# Shaping a minibinder against OsmC

The target is the osmotically inducible protein OsmC from Alphaproteobacteria: MNVNVNENRNKRARVAKAAHVSGCRMDLSVRHFGPMTADEPEIAGGTDKGPSPLEYVTSGLAACQLVTVTKIADAMEFSYSDLTVDAEADVKFRAAKGAMSPIPRFSAARLVVRMQSPEPPERRAQLEELVEERCPVSNLFLDAGLAPEVVWTFEPA

The starting design is a helical minibinder of 87 residues: MYDLPEETLEDLEEYAEKAKELAEKGKVEELVEYFEELMEDLTMEEFLVFMHMLYEKLGMDPLENKRKNVGKKSPEEVAENIIKKIQ

The predicted pose of the binder on its target:
């Protein structure tokens, strides 16, 4: 085994750790951040002590879009305030081959981006195009065939 | 339970009543087909709520559904277990 190859990959990768606690409950950590609790809702067999793994993914979609908005808006000197991003992601059971248990898969994703802004429509359209092109988590959904439906709401400043 | 719209909950209740009727008549194949139809139409969360309602209507333990059945067993196994238990 070549230690150099693994060292280079580990230094560049984003690393998350999940440590089992009990049932569906776990402690998550990323770098020096943690523990963050994950679990399942009671209807799904958990104890509802933290967001589900699927909700963490959905939160990552919202957060990534929000950060992308801030970075693009700053680069454009685009004026805004009160920025929020809401994300939704649907999961459905799909039939498995033979008499196997159903397969849960993401089936849709949606984003609502809201802000107050005095910017004109042409600048709004430019922001939208750049953000939708450059959000890595949105592109992950896009590449899976689940391009998020994005709604932009600009309120007067 | 999940925070679902009241209209959605009403629909799920109707679906559970129909599934109950199929189960009470011992119609394993029709119950399986109905579960598969609902899995196509409903989100995973809606389907789990539907199954909870079905177990309640049949006098079965909803915790057994959460631990042992939905998402963990095939629709055929779930339907067969339901019908076996209520006969």
């Amino acid at each position: 085994m070549n230690v150099n190859v693994n060292e280079n990959r580990n230094k560049r990768a984003r690393v998350a750790k999940a440590a089992h606690v009990s049932g569906c409950r776990m402690d998550l950590s990323v770098r020096h951040f943690g523990p963050m609790t994950a679990d399942e809702p009671e209807i799904a067999g958990g104890t509802d002590k933290g967001p589900s793994p699927l909700e963490y993914v959905t939160s990552g979609l919202a957060a990534c879009q929000l950060v992308t908005v801030t970075k693009i808006a700053d680069a454009m000197e685009f004026s805004y305030s009160d920025l929020t991003v809401d994300a939704e992601a649907d999961v459905k059971f799909r039939a498995a081959k033979g008499a196997m248990s159903p397969i849960p898969r993401f089936s849709a994703a949606r984003l609502v981006v809201r802000m107050q802004s005095p910017e004109p429509p042409e600048r709004r359209a430019q922001l939208e195009e750049l953000v939708e092109e450059r959000c890595p988590v949105s592109n992950l959904f896009l590449d899976a065939g689940l391009a998020p439906e994005v709604v932009w709401t600009f309120e007067p400043a | 339970m999940y925070d679902l719209p009241e209209e959605t909950l009403e629909d799920l209740e109707e679906y559970a009543e129909k599934a109950k009727e199929l189960a009470e008549k011992g119609k394993v194949e029709e119950l399986v087909e109905y579960f598969e139809e609902l899995m196509e139409d409903l989100t995973m969360e809606e389907f789990l709520v539907f199954m909870h309602m079905l177990y309640e209507k049949l006098g079965m333990d909803p915790l057994e559904n959460k631990r042992k059945n939905v998402g963990k067993k095939s629709p055929e196994e779930v339907a067969e277990n339901i019908i076996k238990k209520i006969q």

The site on the target has three parts: a loop from Pro41 to Gly46, a strand from Asp90 to Phe93, and a second loop from Ala99 to Pro102. In the first loop, Ile43 is surrounded by the binder's Tyr2, Leu48, His52 and Lys66. The strand forms backbone hydrogen bonds with the binder, and its Phe93 meets the binder's Met39, Met44, Phe47 and Val70. The second loop rests against the binder's Ser74 and Pro75.

Nothing here is measured experimentally; all structures and binding effects are computational predictions. Each trial makes two swaps in the binder and is compared with the running best, initially the starting design.

## Helix 3 and its surroundings

Trial 1 changes aspartate 41 to tryptophan and leucine 48 to tyrosine. With these swaps, the binder is predicted to hold the target far less firmly. Binder Asp41, in helix 2, only grazes target Lys92, while Leu48, in helix 3, sits against target Ile43 and Ala44. The variant cannot be placed reliably, so its contacts are unknown. Two large rings may crowd the interface, but either swap could be responsible.

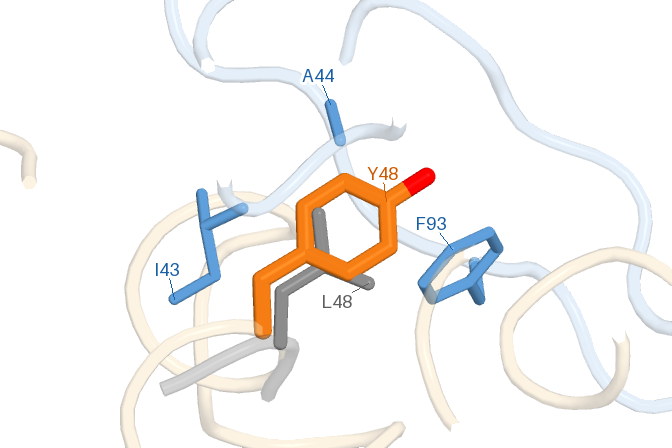
Leucine 48 to tyrosine, with the old side chain in gray, the new one in orange, and target Ile43, Ala44 and Phe93 in blue. These views use one predicted model apiece and draw its polar contacts as dashes; only those that persist from model to model count as bonds in the text.

Trial 2 changes phenylalanine 47 to lysine and serine 74 to asparagine. Under this pair, predicted affinity goes down sharply. Binder Phe47 originally lies against target Phe93, and Ser74 against target Ala99; the variant has no dependable modelled position. A charged lysine is plausibly a poor replacement for an aromatic partner of Phe93, although the asparagine may also contribute.

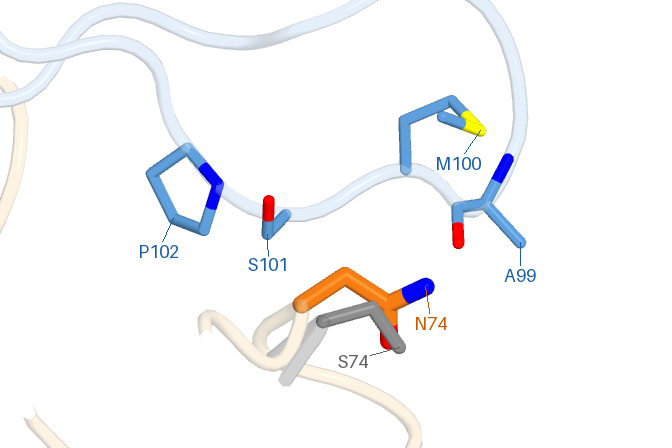
Serine 74 to asparagine near target Ala99 and Met100, with the variant laid onto the earlier design's pose.

## Around the binder's loop before helix 5

Trial 3 changes lysine 73 to isoleucine and glutamate 76 to tryptophan. With both in place, the binder appears to match the running best in predicted binding. Binder position 73 skims target Ser101 and Pro102 with either side chain, and Trp76 gives up the faint contact of Glu76 with target Ala99. Added hydrophobic surface probably earns little when the target does not bury it. The starting design remains the running best.

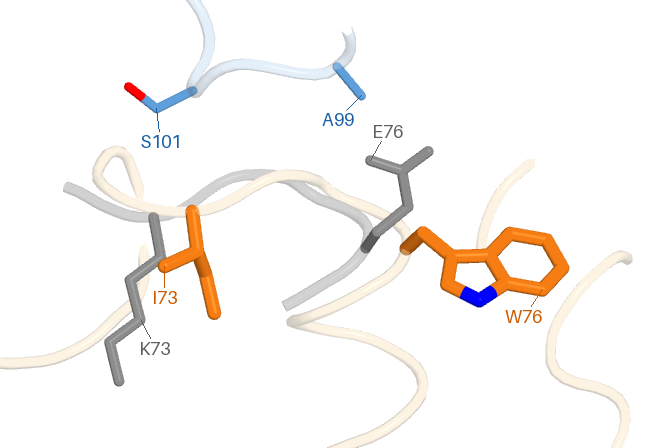
Lysine 73 to isoleucine and glutamate 76 to tryptophan, shown with target Ala99 and Ser101.

Trial 4 changes histidine 52 to tyrosine and lysine 72 to valine. Under these swaps, computed binding to the target is better. Binder Tyr52 leans on target Ile43 as the histidine does, and its larger ring may cover that nonpolar side chain more fully. Val72 forms a backbone hydrogen bond to target Ser101, which Lys72 hardly reaches, and binder Leu63 gains contact with target Glu42. The credit cannot be divided, and both swaps are carried forward.

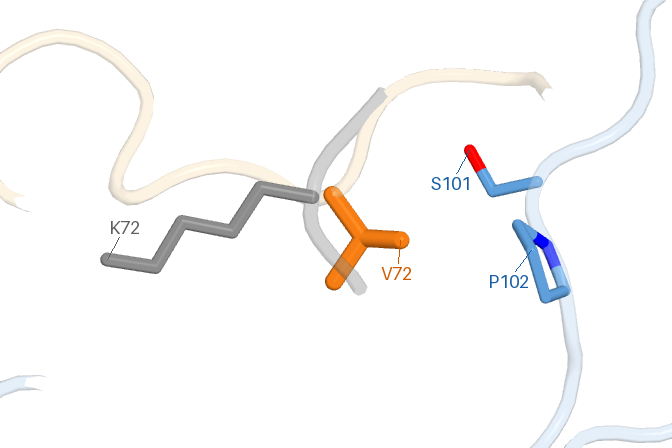
Lysine 72 to valine beside target Ser101 and Pro102.

Trial 5 changes threonine 43 to serine and serine 74 to alanine. With this pair, the binder is expected to hold the target less firmly. Binder Thr43 rests on target Asp90, whereas Ser43 merely brushes target Val91 and Lys92. Position 74 shifts from target Ala99 to Met100, and binder Lys66 picks up target Gly45. Losing threonine's methyl group may loosen the fit along the strand, though that effect is not isolated. The pair is set aside.

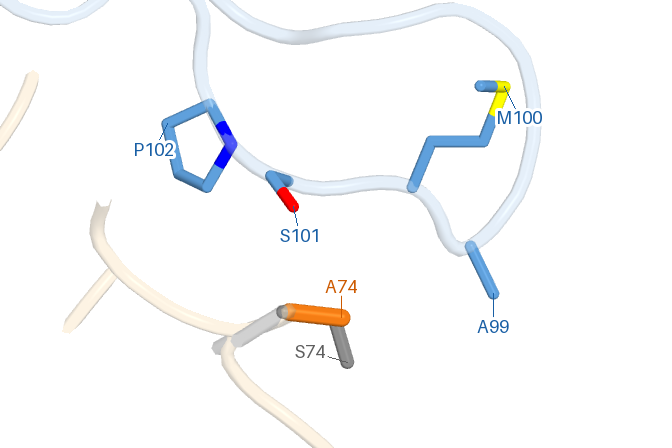
Serine 74 to alanine beside the target loop from Ala99 to Pro102.

## The binder's N-terminus and the target strand

Trial 6 changes methionine 1 to arginine and aspartate 41 to leucine. Under these swaps, modelled affinity goes down steeply. In the running best, Met1 touches target Ile43 and Asp41 lies at the edge of target Lys92. No trustworthy arrangement emerges for the variant. Arginine may suit the nonpolar Ile43 poorly. This is also the second large loss involving Asp41, which hints at a role that its slight contact does not explain.

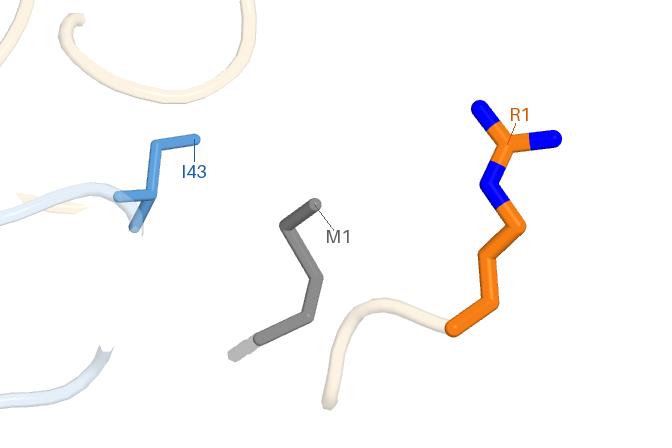
Methionine 1 to arginine near target Ile43, with the variant laid onto the earlier design's pose.

Trial 7 changes methionine 44 to tryptophan and serine 74 to isoleucine. With both in place, the binder is predicted to underperform the running best by a wide margin. Binder Met44 makes a backbone-to-backbone hydrogen bond with target Val91 and nestles against Val91 and Phe93, while Ser74 meets target Ala99. The new complex is too uncertain to read. A rigid indole may not fit where flexible methionine does, and branched isoleucine could also strain the binder's loop.

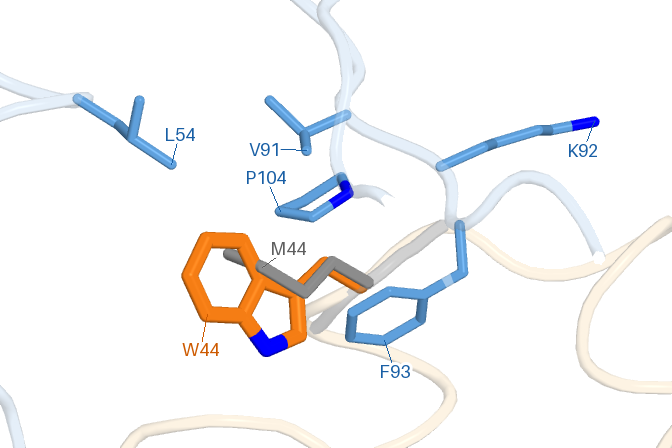
Methionine 44 to tryptophan among target Leu54, Val91, Phe93 and Pro104.

Trial 8 changes tyrosine 2 to leucine and valine 49 to glutamate. Under this pair, predicted binding is worse. Binder Tyr2 covers target Pro41 and Ile43, but Leu2 finds no lasting contact. Position 49 still meets target Ile43, now with a charged side chain. Both changes plausibly weaken the nonpolar enclosure of that isoleucine.

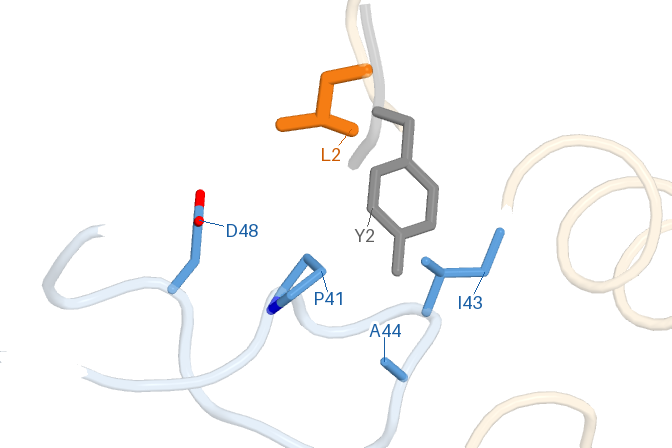
Tyrosine 2 to leucine, shown with target Pro41, Ile43 and Ala44.

Trial 9 changes glutamate 36 to aspartate and methionine 44 to glutamine. With these swaps, the modelled binder holds the target less firmly. The shorter Asp36 loses a glancing contact with target Ala95 and Ala96. Gln44 keeps the backbone bond to target Val91 and still meets Val91 and Phe93, so the contacts alone explain little. A polar amide may be less comfortable than methionine on this nonpolar surface.

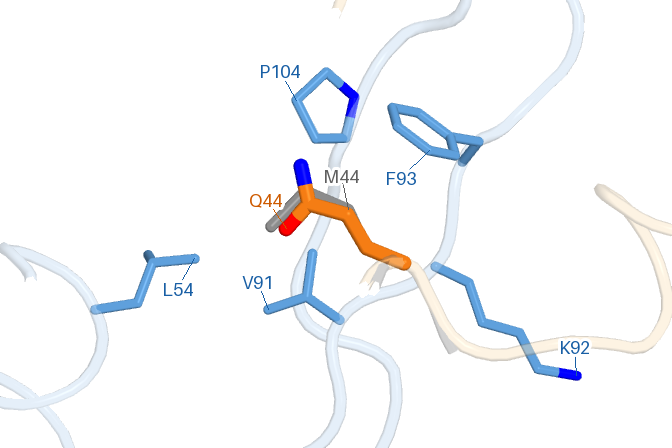
Methionine 44 to glutamine beside target Val91, Lys92 and Phe93.

Trial 10 changes tyrosine 2 to isoleucine and methionine 44 to lysine. Under these swaps, computed affinity goes down. Binder Ile2 retains target Pro41 and Ile43, and Lys44 retains target Val91 and Phe93 along with the backbone bond, but binder Met1 loses target Ile43. A retained contact need not be equally favorable: lysine probably pays a price for bringing charge to a hydrophobic patch. The trial 4 design is still the running best.

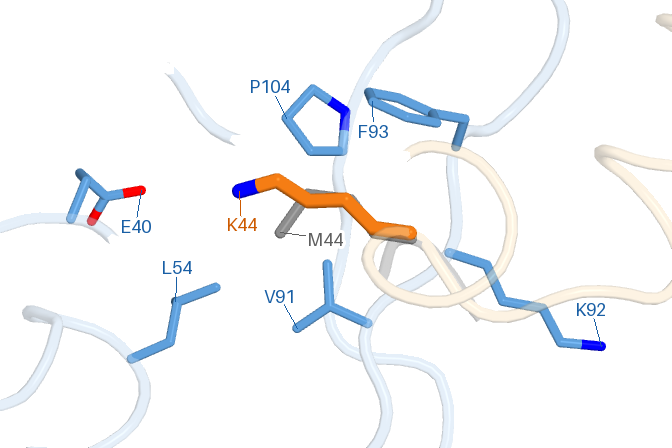
Methionine 44 to lysine, shown with target Glu40, Leu54, Val91 and Phe93.

## Helix 4 and the binder's connecting loops

Trial 11 changes leucine 63 to aspartate and glutamate 76 to glutamine. With both in place, the binder appears to underperform the running best in the prediction. Binder Leu63 lies against target Glu42, whereas Asp63 makes no stable contact, perhaps because it is shorter and shares the glutamate's negative charge. Gln76 loses a light touch on target Gly98 and Ala99, and binder Met1 again leaves target Ile43.

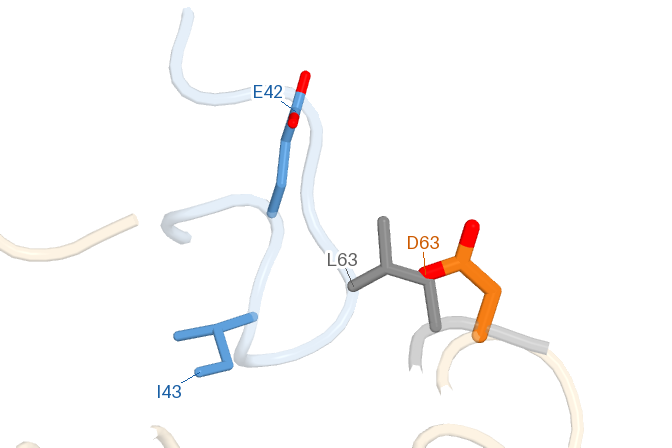
Leucine 63 to aspartate near target Glu42 and Ile43.

Trial 12 changes lysine 66 to valine and valine 72 to glutamate. Under this pair, binding is predicted to be better. Binder position 66 stays against target Ile43, while Glu72 trades the backbone bond to target Ser101 for a marginal contact. Elsewhere in helix 4, Leu63 gains target Ile43 and Arg67 gains target Gly45. A compact nonpolar valine may let the helix settle against this loop, though neither swap is tested alone. Both are carried forward.

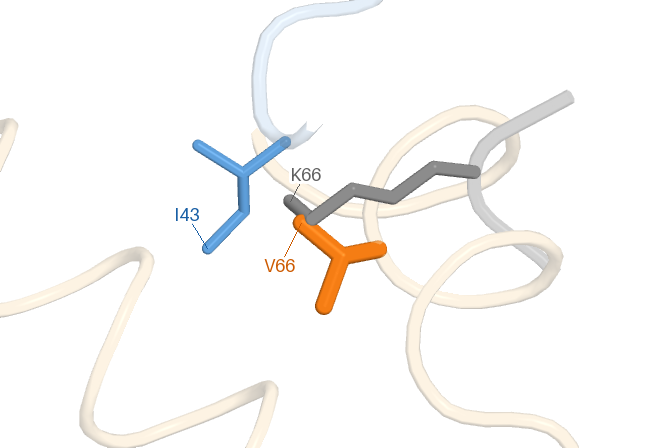
Lysine 66 to valine beside target Ile43, with the old binder laid onto the new pose.

Trial 13 changes valine 70 to arginine and glycine 71 to phenylalanine. With these swaps, the binder is expected to hold the target less firmly. Both positions lose their faint contact with target Phe93, and Phe71 only skims target Ser101 and Pro102, as glycine does. The contacts just gained by binder Leu63 and Arg67 also disappear. Glycine allows backbone angles that other residues resist, so replacing it may reshape the loop and disturb helix 4.

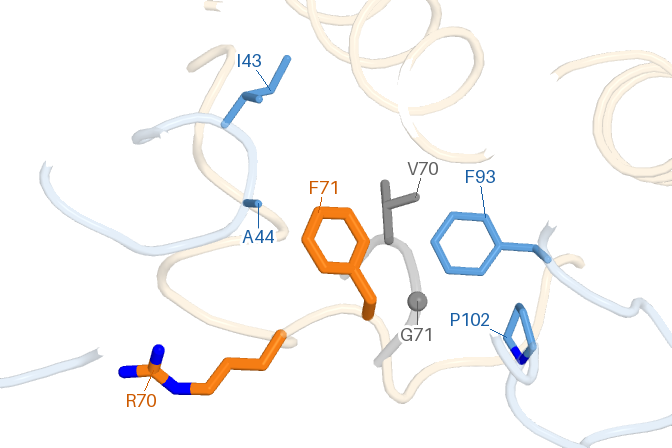
Valine 70 to arginine and glycine 71 to phenylalanine, shown with target Ile43, Phe93 and Pro102.

Trial 14 changes glutamate 72 to lysine and serine 74 to alanine. Under these swaps, predicted affinity goes up. Binder Lys72, the starting residue restored, grazes target Ser101 just as glutamate does. Ser74 here meets only target Met100, whereas Ala74 fits against both Ala99 and Met100, a suitable setting for a methyl group. Binder Arg67 also gains a hydrogen bond to the backbone of target Gly45. The same alanine belongs to a losing pair in trial 5, so the partner swap or the surrounding sequence seems to matter. Both swaps are kept.

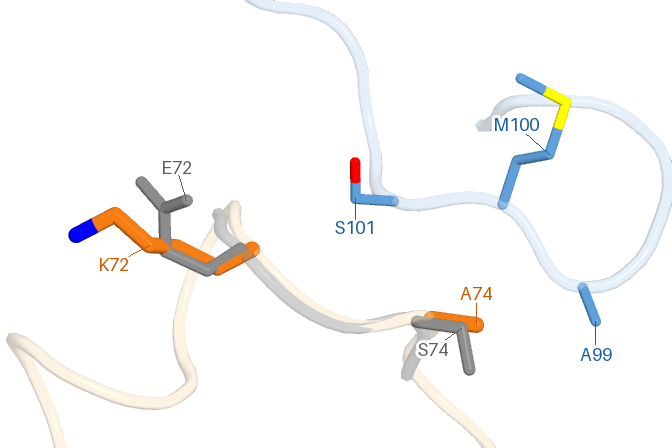
Glutamate 72 to lysine and serine 74 to alanine beside target Ala99, Met100 and Ser101.

Trial 15 changes leucine 42 to aspartate and methionine 44 to glutamine. With both in place, the binder is computed to underperform the running best. Binder position 42 remains at the fringe of target Lys92, Gln44 preserves methionine's contacts with target Val91 and Phe93, and binder Arg67 even adds a hydrogen bond to the backbone of target Gly46. These contacts do not account for the loss. Polarity at position 44 is again a suspect, though Asp42 may share the blame.

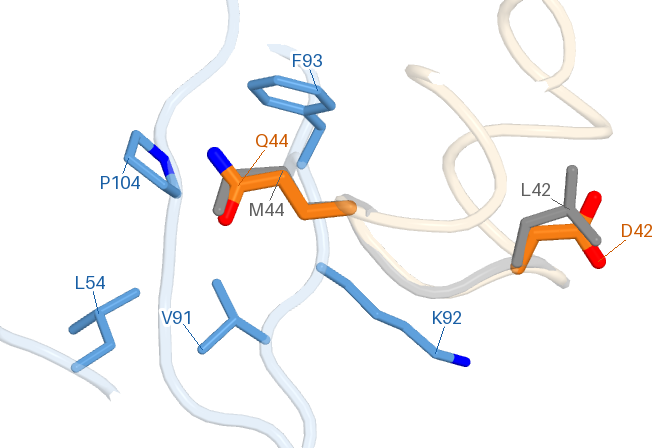
Leucine 42 to aspartate and methionine 44 to glutamine near target Val91, Lys92 and Phe93.

## The whole interface

The best design overall comes from trial 14, and its predicted binding is far better than that of the start. It carries histidine 52 to tyrosine, lysine 66 to valine and serine 74 to alanine.

Its sequence is: MYDLPEETLEDLEEYAEKAKELAEKGKVEELVEYFEELMEDLTMEEFLVFMYMLYEKLGMDPLENVRKNVGKKAPEEVAENIIKKIQ

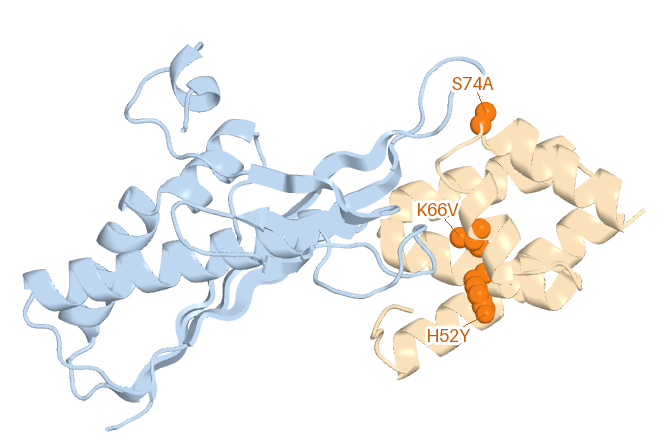
The final complex, with the target in pale blue, the binder in pale orange, and side chains that differ from the start as orange spheres.

Because the swaps come in pairs, preferences at single positions remain inferences. Around target Ile43, the predictions favor an aromatic and aliphatic enclosure made of binder Tyr2, Leu48, Tyr52, Leu63 and Val66, with Arg67 hydrogen bonding to the backbone of target Gly45. Along the strand, they favor binder Met39, Met44 and Phe47 against target Phe93, Thr43 against target Asp90, and backbone bonds from binder Glu40 and Met44 to target Lys92 and Val91. Beside target Ala99 and Met100, they favor a small side chain at binder position 74.

The changes to avoid in the binder, by the same predictions, are polar or bulky replacements for Met44, new charges at positions 1, 47, 49 and 63, and larger residues at 48, 71 and 74. Binder Asp41 is also best retained, although it hardly contacts the target.